# Mutating a minibinder against a nuclear transport factor 2 family protein

The target was a nuclear transport factor 2 family protein from Burkholderiales.

Target sequence: MDALHALIDRYCQGWSDPDADTRARLLREVLTPDATYADPHTPAALPVDALIGHIAAVMARFPGAQVRRTSRVDVHHDAARFHWQVALAGGGTLPESVDFIDLEPGHGRIRRIVGFFGPIDPRGAVSLL

Starting binder: MPELTEREIYEILQERDAKAAEEVKKTDPGSPEGREKYRQLLIATDRLMRFFFDGDPDVLNEQ

Backbone model:
């Protein structure tokens, strides 16, 4: 199994596992101690313990929700990106979204996560020619 | 009025996002209408994601 894909899937299980202690353990294993998380609605740099608390609050409102990687992980140097999607236990999904991440050297753990929600507007592009 | 459950709010917001997506499909992507419909889709998506991640129920009233 590709180690980077396994790392990202463990990160996703750090959102999704039904047991809060298991989620916290997974996140502490896959994130560096100084890792930060941001999406459009969080402060710019949540530390690991704040992310764990944020995830717990989300999952308390939506028990059984699953965050799943929905693309291959695209990587160069220590930067990577991948698509993910939420599926709710009662059925339905949220729009597919993207995370960009910084990895520590050796790619054993994640140092930074920046997420963007929903699709990029392909029709807003300015002509390159 | 009865308070809506989290699931009921999700279903309303998801339906709005789906309708906005259908409106995009009906338009010429290069037209002013097509660009406006896509902008409305991004707004609907943002409301759905804010509700899920932040729990802000006021997103229903942001028309």
């Amino acid at each position: 199994m590709d180690a980077l894909h396994a790392l990202i899937d463990r990160y996703c299980q750090g959102w999704s596992d039904p047991d809060a202690d298991t989620r916290a353990r997974l996140l502490r294993e896959v994130l560096t101690p100084d890792a930060t998380y941001a999406d459009p609605h969080t402060p710019a740099a949540l530390p690991v313990d704040a992310l764990i608390g944020h995830i717990a609050a989300v999952m308390a409102r939506f028990p059984g929700a699953q965050v799943r990687r929905t693309s291959r992980v695209d990587v160069h140097h220590d930067a990577a990106r991948f698509h993910w999607q939420v599926a709710l236990a009662g059925g339905g999904t949220l729009p597919e979204s993207v995370d960009f991440i910084d990895l520590e050297p050796g790619h054993g753990r994640i140092r930074r996560i920046v997420g963007f929600f929903g699709p990029i507007d392909p029709r807003g592009a300015v002509s390159l020619l | 009025m009865p308070e809506l459950t989290e699931r009921e709010i999700y279903e309303i917001l998801q339906e709005r996002d789906a309708k906005a997506a259908e409106e995009v499909k009906k338009t010429d992507p290069g037209s002013p209408e097509g660009r406006e419909k896509y902008r409305q889709l991004l707004i609907a998506t943002d409301r759905l994601m804010r509700f899920f991640f932040d729990g802000d129920p006021d997103v229903l009233n942001e028309q």

Every structure and outcome here is a computed prediction, not a laboratory measurement.

## The target's 119–123 loop and the binder's first helix

Round 1 put phenylalanine in place of Tyr38 and histidine in place of Arg39, both in the binder's second helix. Tyr38 had hydrogen-bonded to the backbone of target Ile120 and lain against residues 120–122; Arg39 had no stable partner. Carrying both mutations, the binder showed improved predicted binding and became the baseline. Phe38 gave up the hydrogen bond but spread along the target from Pro119 to Arg123, while His39 stayed free. A plain aromatic ring may suit this proline-rich loop.

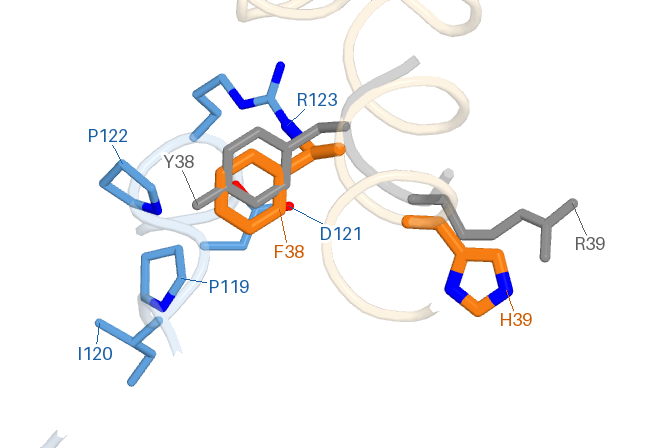
Phe38 and His39 replacing Tyr38 and Arg39 near target residues 119–123, with old side chains gray, new ones orange and target residues blue. Only one of the repeated predictions is pictured each time, with dashes for its possible hydrogen bonds; the text goes by what most predictions agree on, which may be fewer bonds.

Round 2 tried glutamate in place of Arg7, alanine in place of Glu15 and lysine in place of Phe38. Arg7, in the first helix, had rested on target Gly90 and bonded to Gly91's backbone, Glu15 had no lasting contact, and Phe38 covered the 119–123 loop. With these mutations, the binder was expected to bind much less tightly. Glu7 and Ala15 found no partner, and Lys38 reached only target Pro122, so two footholds were probably compromised together.

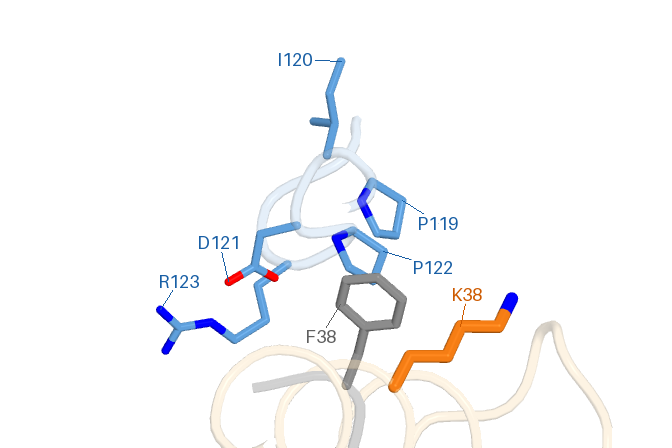
Lysine in place of Phe38, beside target residues Pro119 to Arg123.

Round 3 placed serine at Tyr10 and alanine at Met49. Tyr10 had lain across target Leu88 and residues 92–94, bonding to Thr93's backbone, while Met49 met target Trp84, Leu94 and Phe117. Scoring put the pair far below the baseline. No reliable bound arrangement emerged, plausibly because such small side chains left the hydrophobic surface around target Leu94 unfilled.

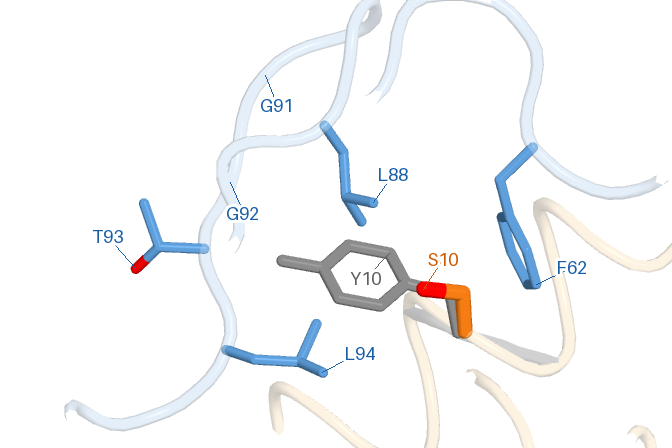
Serine in place of Tyr10, near target Phe62, Leu88 and residues 91–94.

Round 4 used isoleucine in place of Arg7, the partner of target Gly90 and Gly91, and alanine in place of Leu42, which only grazed target Pro119. The combination was predicted to be unfavorable for binding. Ile7 merely brushed target Leu88, and although Ala42 met target Asp121, the binder's Phe38 slipped off Ile120 and Asp121. Isoleucine cannot donate a side-chain hydrogen bond to the glycine backbone, which may explain part of the loss.

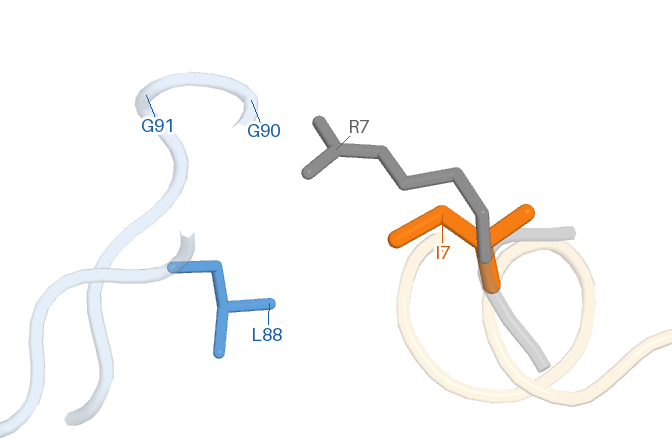
Isoleucine in place of Arg7, near target Leu88, Gly90 and Gly91.

## Around target Arg61, Phe62 and Leu94

Round 5 introduced lysine in place of Glu6, tyrosine in place of Arg7 and glutamate in place of Gln14. Glu6 had leaned on target Arg61 and Phe62, forming a salt bridge with the arginine; Arg7 held the glycine loop, and Gln14 skimmed target Thr93. Swapped into the baseline, these mutations impaired predicted binding. Lys6 bonded to Arg61's backbone, Tyr7 moved to Phe62, and Glu14 stayed peripheral. Placing a positive charge beside arginine and leaving the glycines were both plausible costs.

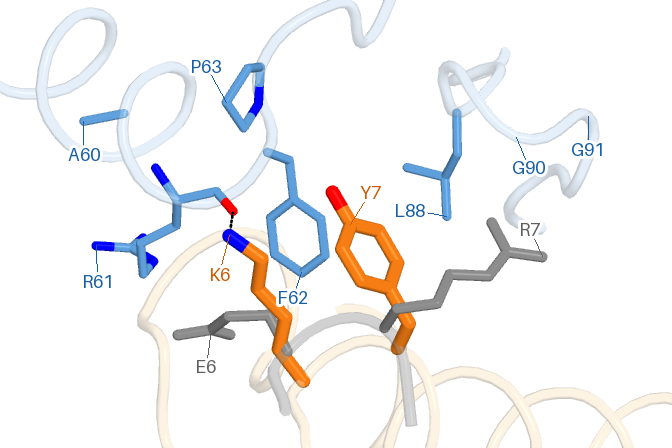
Lys6 and Tyr7 replacing Glu6 and Arg7, near target Arg61, Phe62, Gly90 and Gly91.

Round 6 paired glutamine in place of Arg7, again at the glycine loop, with phenylalanine in place of Leu48, which sat on target Leu94 and Pro95. Carrying these, the binder was severely impaired in modelled binding. Gln7 made no lasting contact. Phe48 kept leucine's partners, but the binder's Met49 left target Trp84 and the Glu6 salt bridge broke, suggesting that the larger ring may have shifted the fit.

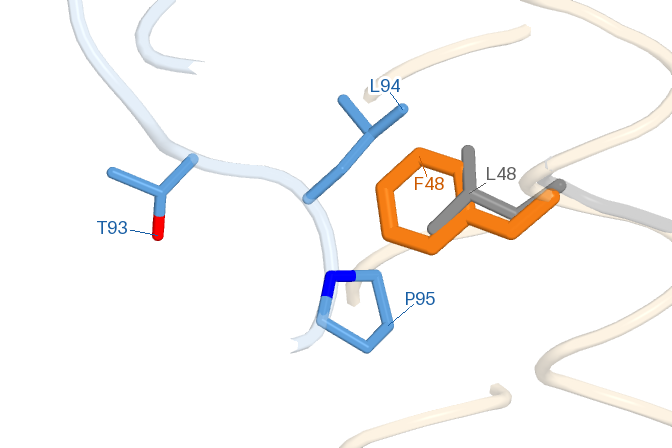
Phenylalanine in place of Leu48, beside target Thr93, Leu94 and Pro95.

Round 7 put phenylalanine in place of Glu6, isoleucine in place of Leu42 and glycine in place of Asp54. Glu6 had its salt bridge to target Arg61, Leu42 grazed target Pro119, and Asp54 lightly touched target His41, His54 and Arg61. With this trio, the binder was expected to bind more tightly, and it became the baseline. Phe6 lay against Arg61 and Phe62, Ile42 settled onto target Pro119 and Asp121, and Gly54 only skimmed Arg61. Added nonpolar packing may have outweighed the lost salt bridge, though no single mutation could be credited.

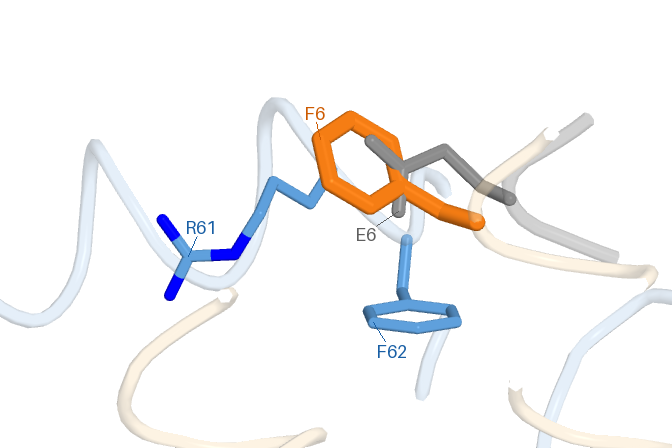
Phenylalanine in place of Glu6, beside target Arg61 and Phe62.

## The hydrophobic patch and its rim

Round 8 tried isoleucine in place of Phe52 and methionine in place of Phe53, both in the second helix. Phe52 had nestled among target Val58, Phe62, Ala65, Val86 and Leu94; Phe53 met target Trp15, Trp84 and Phe117 and bonded to Arg61 through its backbone. Scoring placed this variant far below the baseline. The model could not position it with confidence. Both replacements were hydrophobic, so ring size and shape probably mattered.

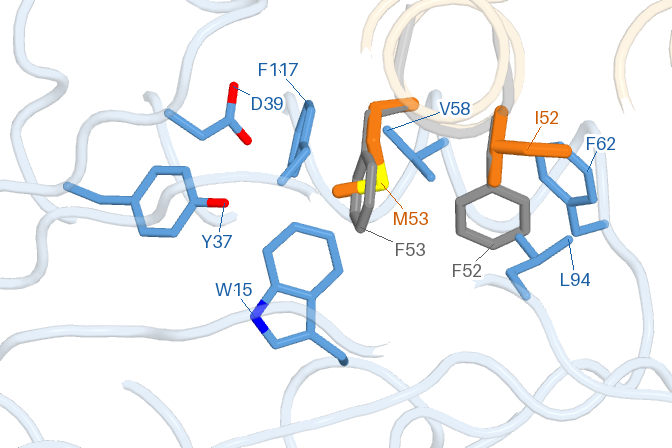
Ile52 and Met53 replacing Phe52 and Phe53, near target Trp15, Val58, Phe62, Leu94 and Phe117.

Round 9 combined isoleucine in place of Arg7 with tyrosine in place of His39. Arg7 had bonded to the backbones of target Gly90 and Gly91, and His39 by now touched target Arg123 and hydrogen-bonded to Asp121. The pair was computed to be unfavorable for binding. Ile7 turned to target Phe62 and Tyr39 had no steady partner, so the likely cost was polar attachment at both loops.

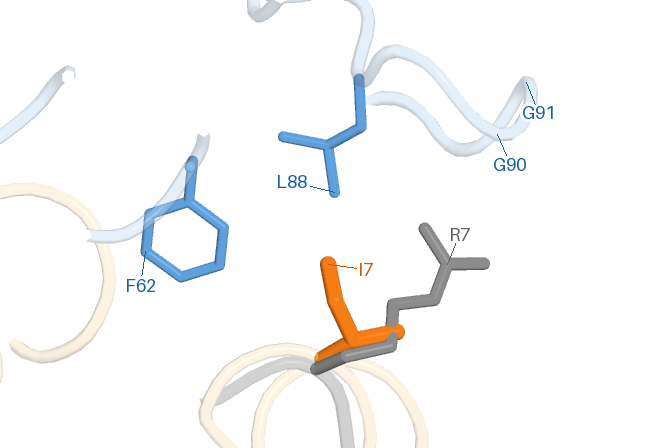
Isoleucine in place of Arg7, near target Phe62, Leu88, Gly90 and Gly91.

Round 10 used isoleucine in place of Arg7, aspartate in place of Arg35 and leucine in place of Phe52. The old residues had respectively held the target's glycine loop, grazed its Arg123 and filled its hydrophobic patch. Swapped in, the three sharply impaired predicted binding. Ile7 was unengaged, Asp35 remained marginal, and Leu52 no longer reached target Val58 or Ala65. Leucine was probably too small there, compounding the loss of Arg7's bonds.

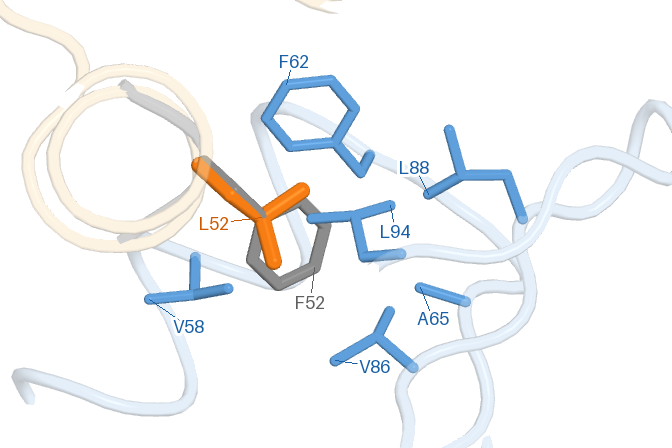
Leucine in place of Phe52, among target Val58, Phe62, Ala65, Val86, Leu88 and Leu94.

Round 11 brought tyrosine in place of Asp17, asparagine in place of Thr45 and lysine in place of Arg50. Asp17 had only brushed target Pro95, Thr45 rested on it, and Arg50 lay against target His41. Carrying these mutations, the binder improved in predicted binding and became the baseline. Tyr17 now pressed on Pro95, while Asn45 and Lys50 kept their predecessors' partners and the binder's Asp46 added packing against His41. Aromatic rings pair well with proline, making Tyr17 a plausible but unisolated contributor.

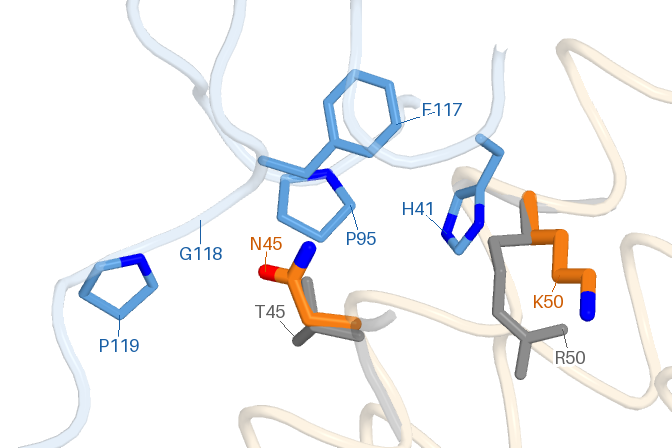
Asn45 and Lys50 replacing Thr45 and Arg50, near target His41, Pro95 and Phe117.

## Target His41 and the neighboring aromatics

Round 12 put asparagine in place of Asp46, tyrosine in place of Phe52 and aspartate in place of Phe53. Asp46 had hydrogen-bonded to target His41, and the phenylalanines covered the hydrophobic patch. With these mutations, the binder was expected to bind less tightly. Asn46 lost that bond, and Tyr52 missed target Ala65 and Leu88. Asp53 bonded to target His54 but left the aromatics and sat near the like-charged target Asp39. Any of these could have contributed.

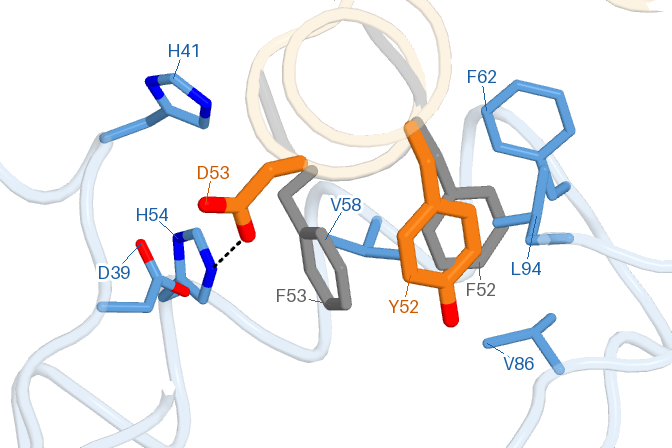
Tyr52 and Asp53 replacing Phe52 and Phe53, near target Asp39, His54, Val58 and Phe62.

Round 13 tested glutamine in place of the unengaged Glu15, arginine in place of Lys50, which touched target His41, and tyrosine in place of Phe52 in the patch. Scoring ranked the result below the baseline. Gln15 stayed free and Tyr52 kept all of phenylalanine's partners, but Arg50 and the binder's Asp46 both lost His41. That loss, or a hydroxyl in nonpolar surroundings, may have been responsible.

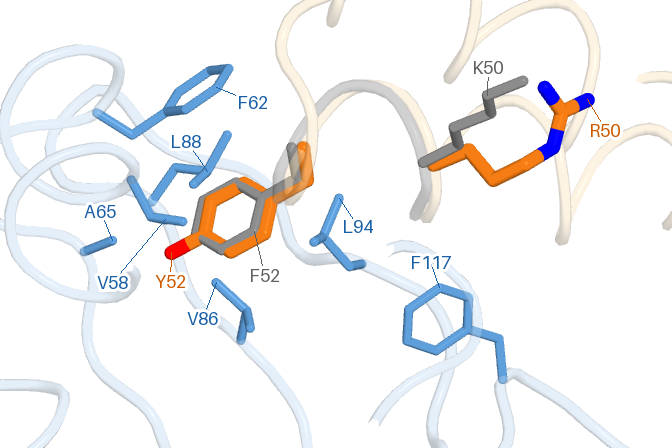
Tyr52 and Arg50 replacing Phe52 and Lys50, near target Val58, Phe62, Val86, Leu94 and Phe117.

Round 14 introduced leucine in place of Tyr10, isoleucine in place of Phe38 and glutamate in place of Phe53. Tyr10 had engaged target Leu88, Thr93 and Leu94, Phe38 target Pro119 and Pro122, and Phe53 the aromatic cluster. The set was predicted to be roughly neutral for binding and was not kept. Leu10 met target Phe62 and Leu88, Ile38 retained Pro122, and Glu53 lay against and bonded to target His54, despite nearby Asp39. The contacts did not readily explain why so much change cost so little.

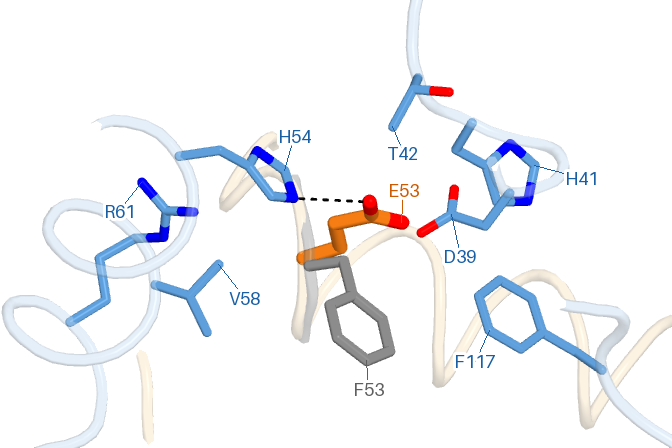
Glutamate in place of Phe53, near target Asp39, His41, His54, Arg61 and Phe117.

Round 15 tried glutamate in place of His39, asparagine in place of Asp46 and serine in place of Phe53, whose partners had included target Asp121, His41 and the aromatics, respectively. Swapped into the baseline, they impaired modelled binding. Glu39 formed a salt bridge with target Arg123, but the binder's Glu36 lost its own. Asn46 left His41, and Ser53 touched it instead of the aromatics. The new bridge probably just replaced another, leaving the other losses uncompensated.

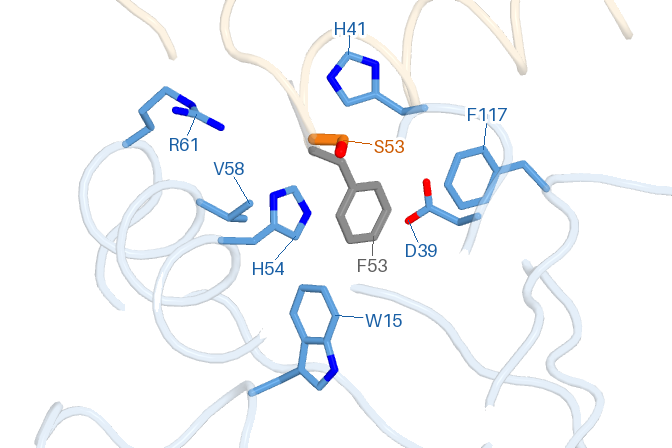
Serine in place of Phe53, near target Trp15, His41, Arg61 and Phe117.

## The patch and the flanking loops

Round 16 used isoleucine in place of Arg7, phenylalanine in place of Tyr10 and isoleucine in place of Phe53. Arg7 and Tyr10 had bonded to the backbone of the target's 90–93 stretch, and Phe53 met Trp15, Trp84 and Phe117. Carrying these, the binder was impaired in predicted binding. Ile7 had no partner, Phe10 kept its leucine contacts without the Thr93 bond, and Ile53 missed Trp84. Since round 14 had tolerated replacements at 10 and 53, losing Arg7 was a reasonable suspect.

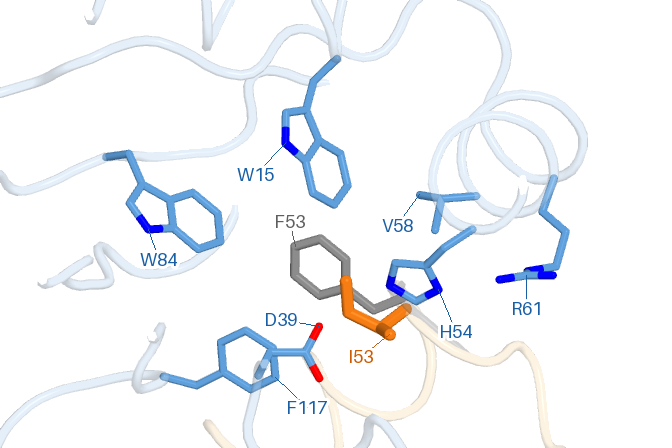
Isoleucine in place of Phe53, near target Trp15, Trp84 and Phe117.

Round 17 put aspartate in place of Glu36, leucine in place of Phe52 and glutamine in place of Gly54. Glu36 had formed a salt bridge with target Arg123, Phe52 filled the patch, and Gly54 skimmed target Arg61. With these mutations, the binder was expected to bind far less tightly. Asp36 preserved the bridge and Gln54 reached target His41, but Leu52 packed only against target Phe62 and Val86, and the binder's Arg7 and Tyr10 lost their hydrogen bonds. An underfilled patch may have unsettled the first helix too.

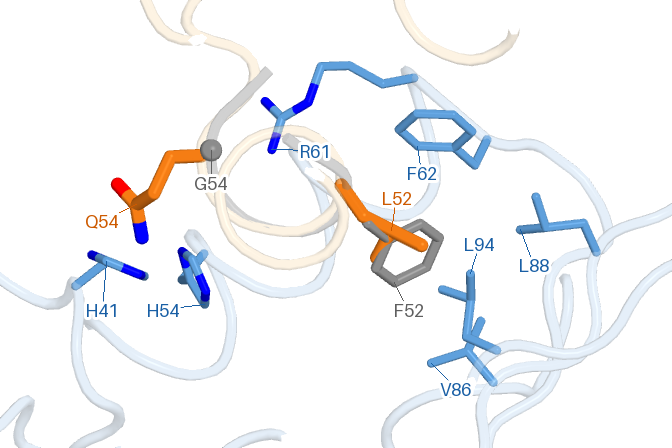
Leu52 and Gln54 replacing Phe52 and Gly54, near target His41, Arg61, Phe62 and Val86.

## What this target wants from a binder

The best design came from round 11 and carried the mutations of rounds 1, 7 and 11. It was predicted to bind far better than the starting binder, with a confidently modelled interface.

Best binder: MPELTFREIYEILQERYAKAAEEVKKTDPGSPEGREKFHQLIIANDRLMKFFFGGDPDVLNEQ

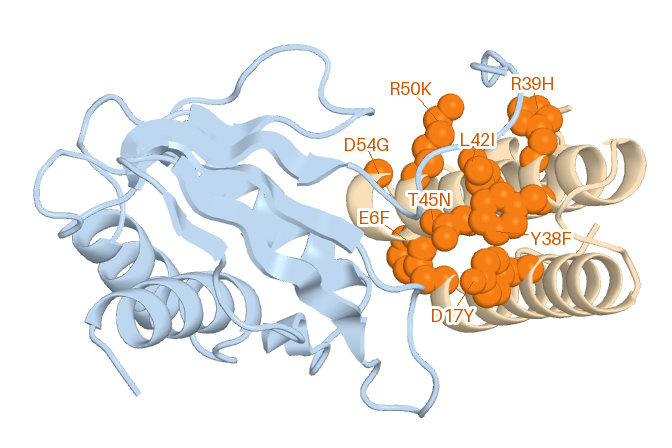
The whole final complex, with the target pale blue, the binder pale orange and side chains differing from the start as orange spheres.

The predictions favored a hydrophobic center, with binder Phe52 among target Val58, Phe62, Ala65, Val86, Leu88 and Leu94, and Met49 and Phe53 against target Trp84 and Phe117. Every variant replacing Phe52 fell behind, those with leucine or isoleucine furthest. Position 53 appeared more negotiable, since glutamate was tolerated in one combination.

Around that center, they favored Arg7 and Tyr10 bonding to the target's 90–93 backbone, Asp46 at target His41, and His39 and Glu36 at target Asp121 and Arg123. Rings at binder positions 6, 17 and 38 suited target Phe62, Pro95 and the 119–123 loop, respectively.

They argued against replacing Arg7, shrinking Tyr10 and Met49 together, and giving up Asp46's hydrogen bond, and more tentatively against enlarging Leu48. Because every round changed several residues, each preference for a single position remained an inference.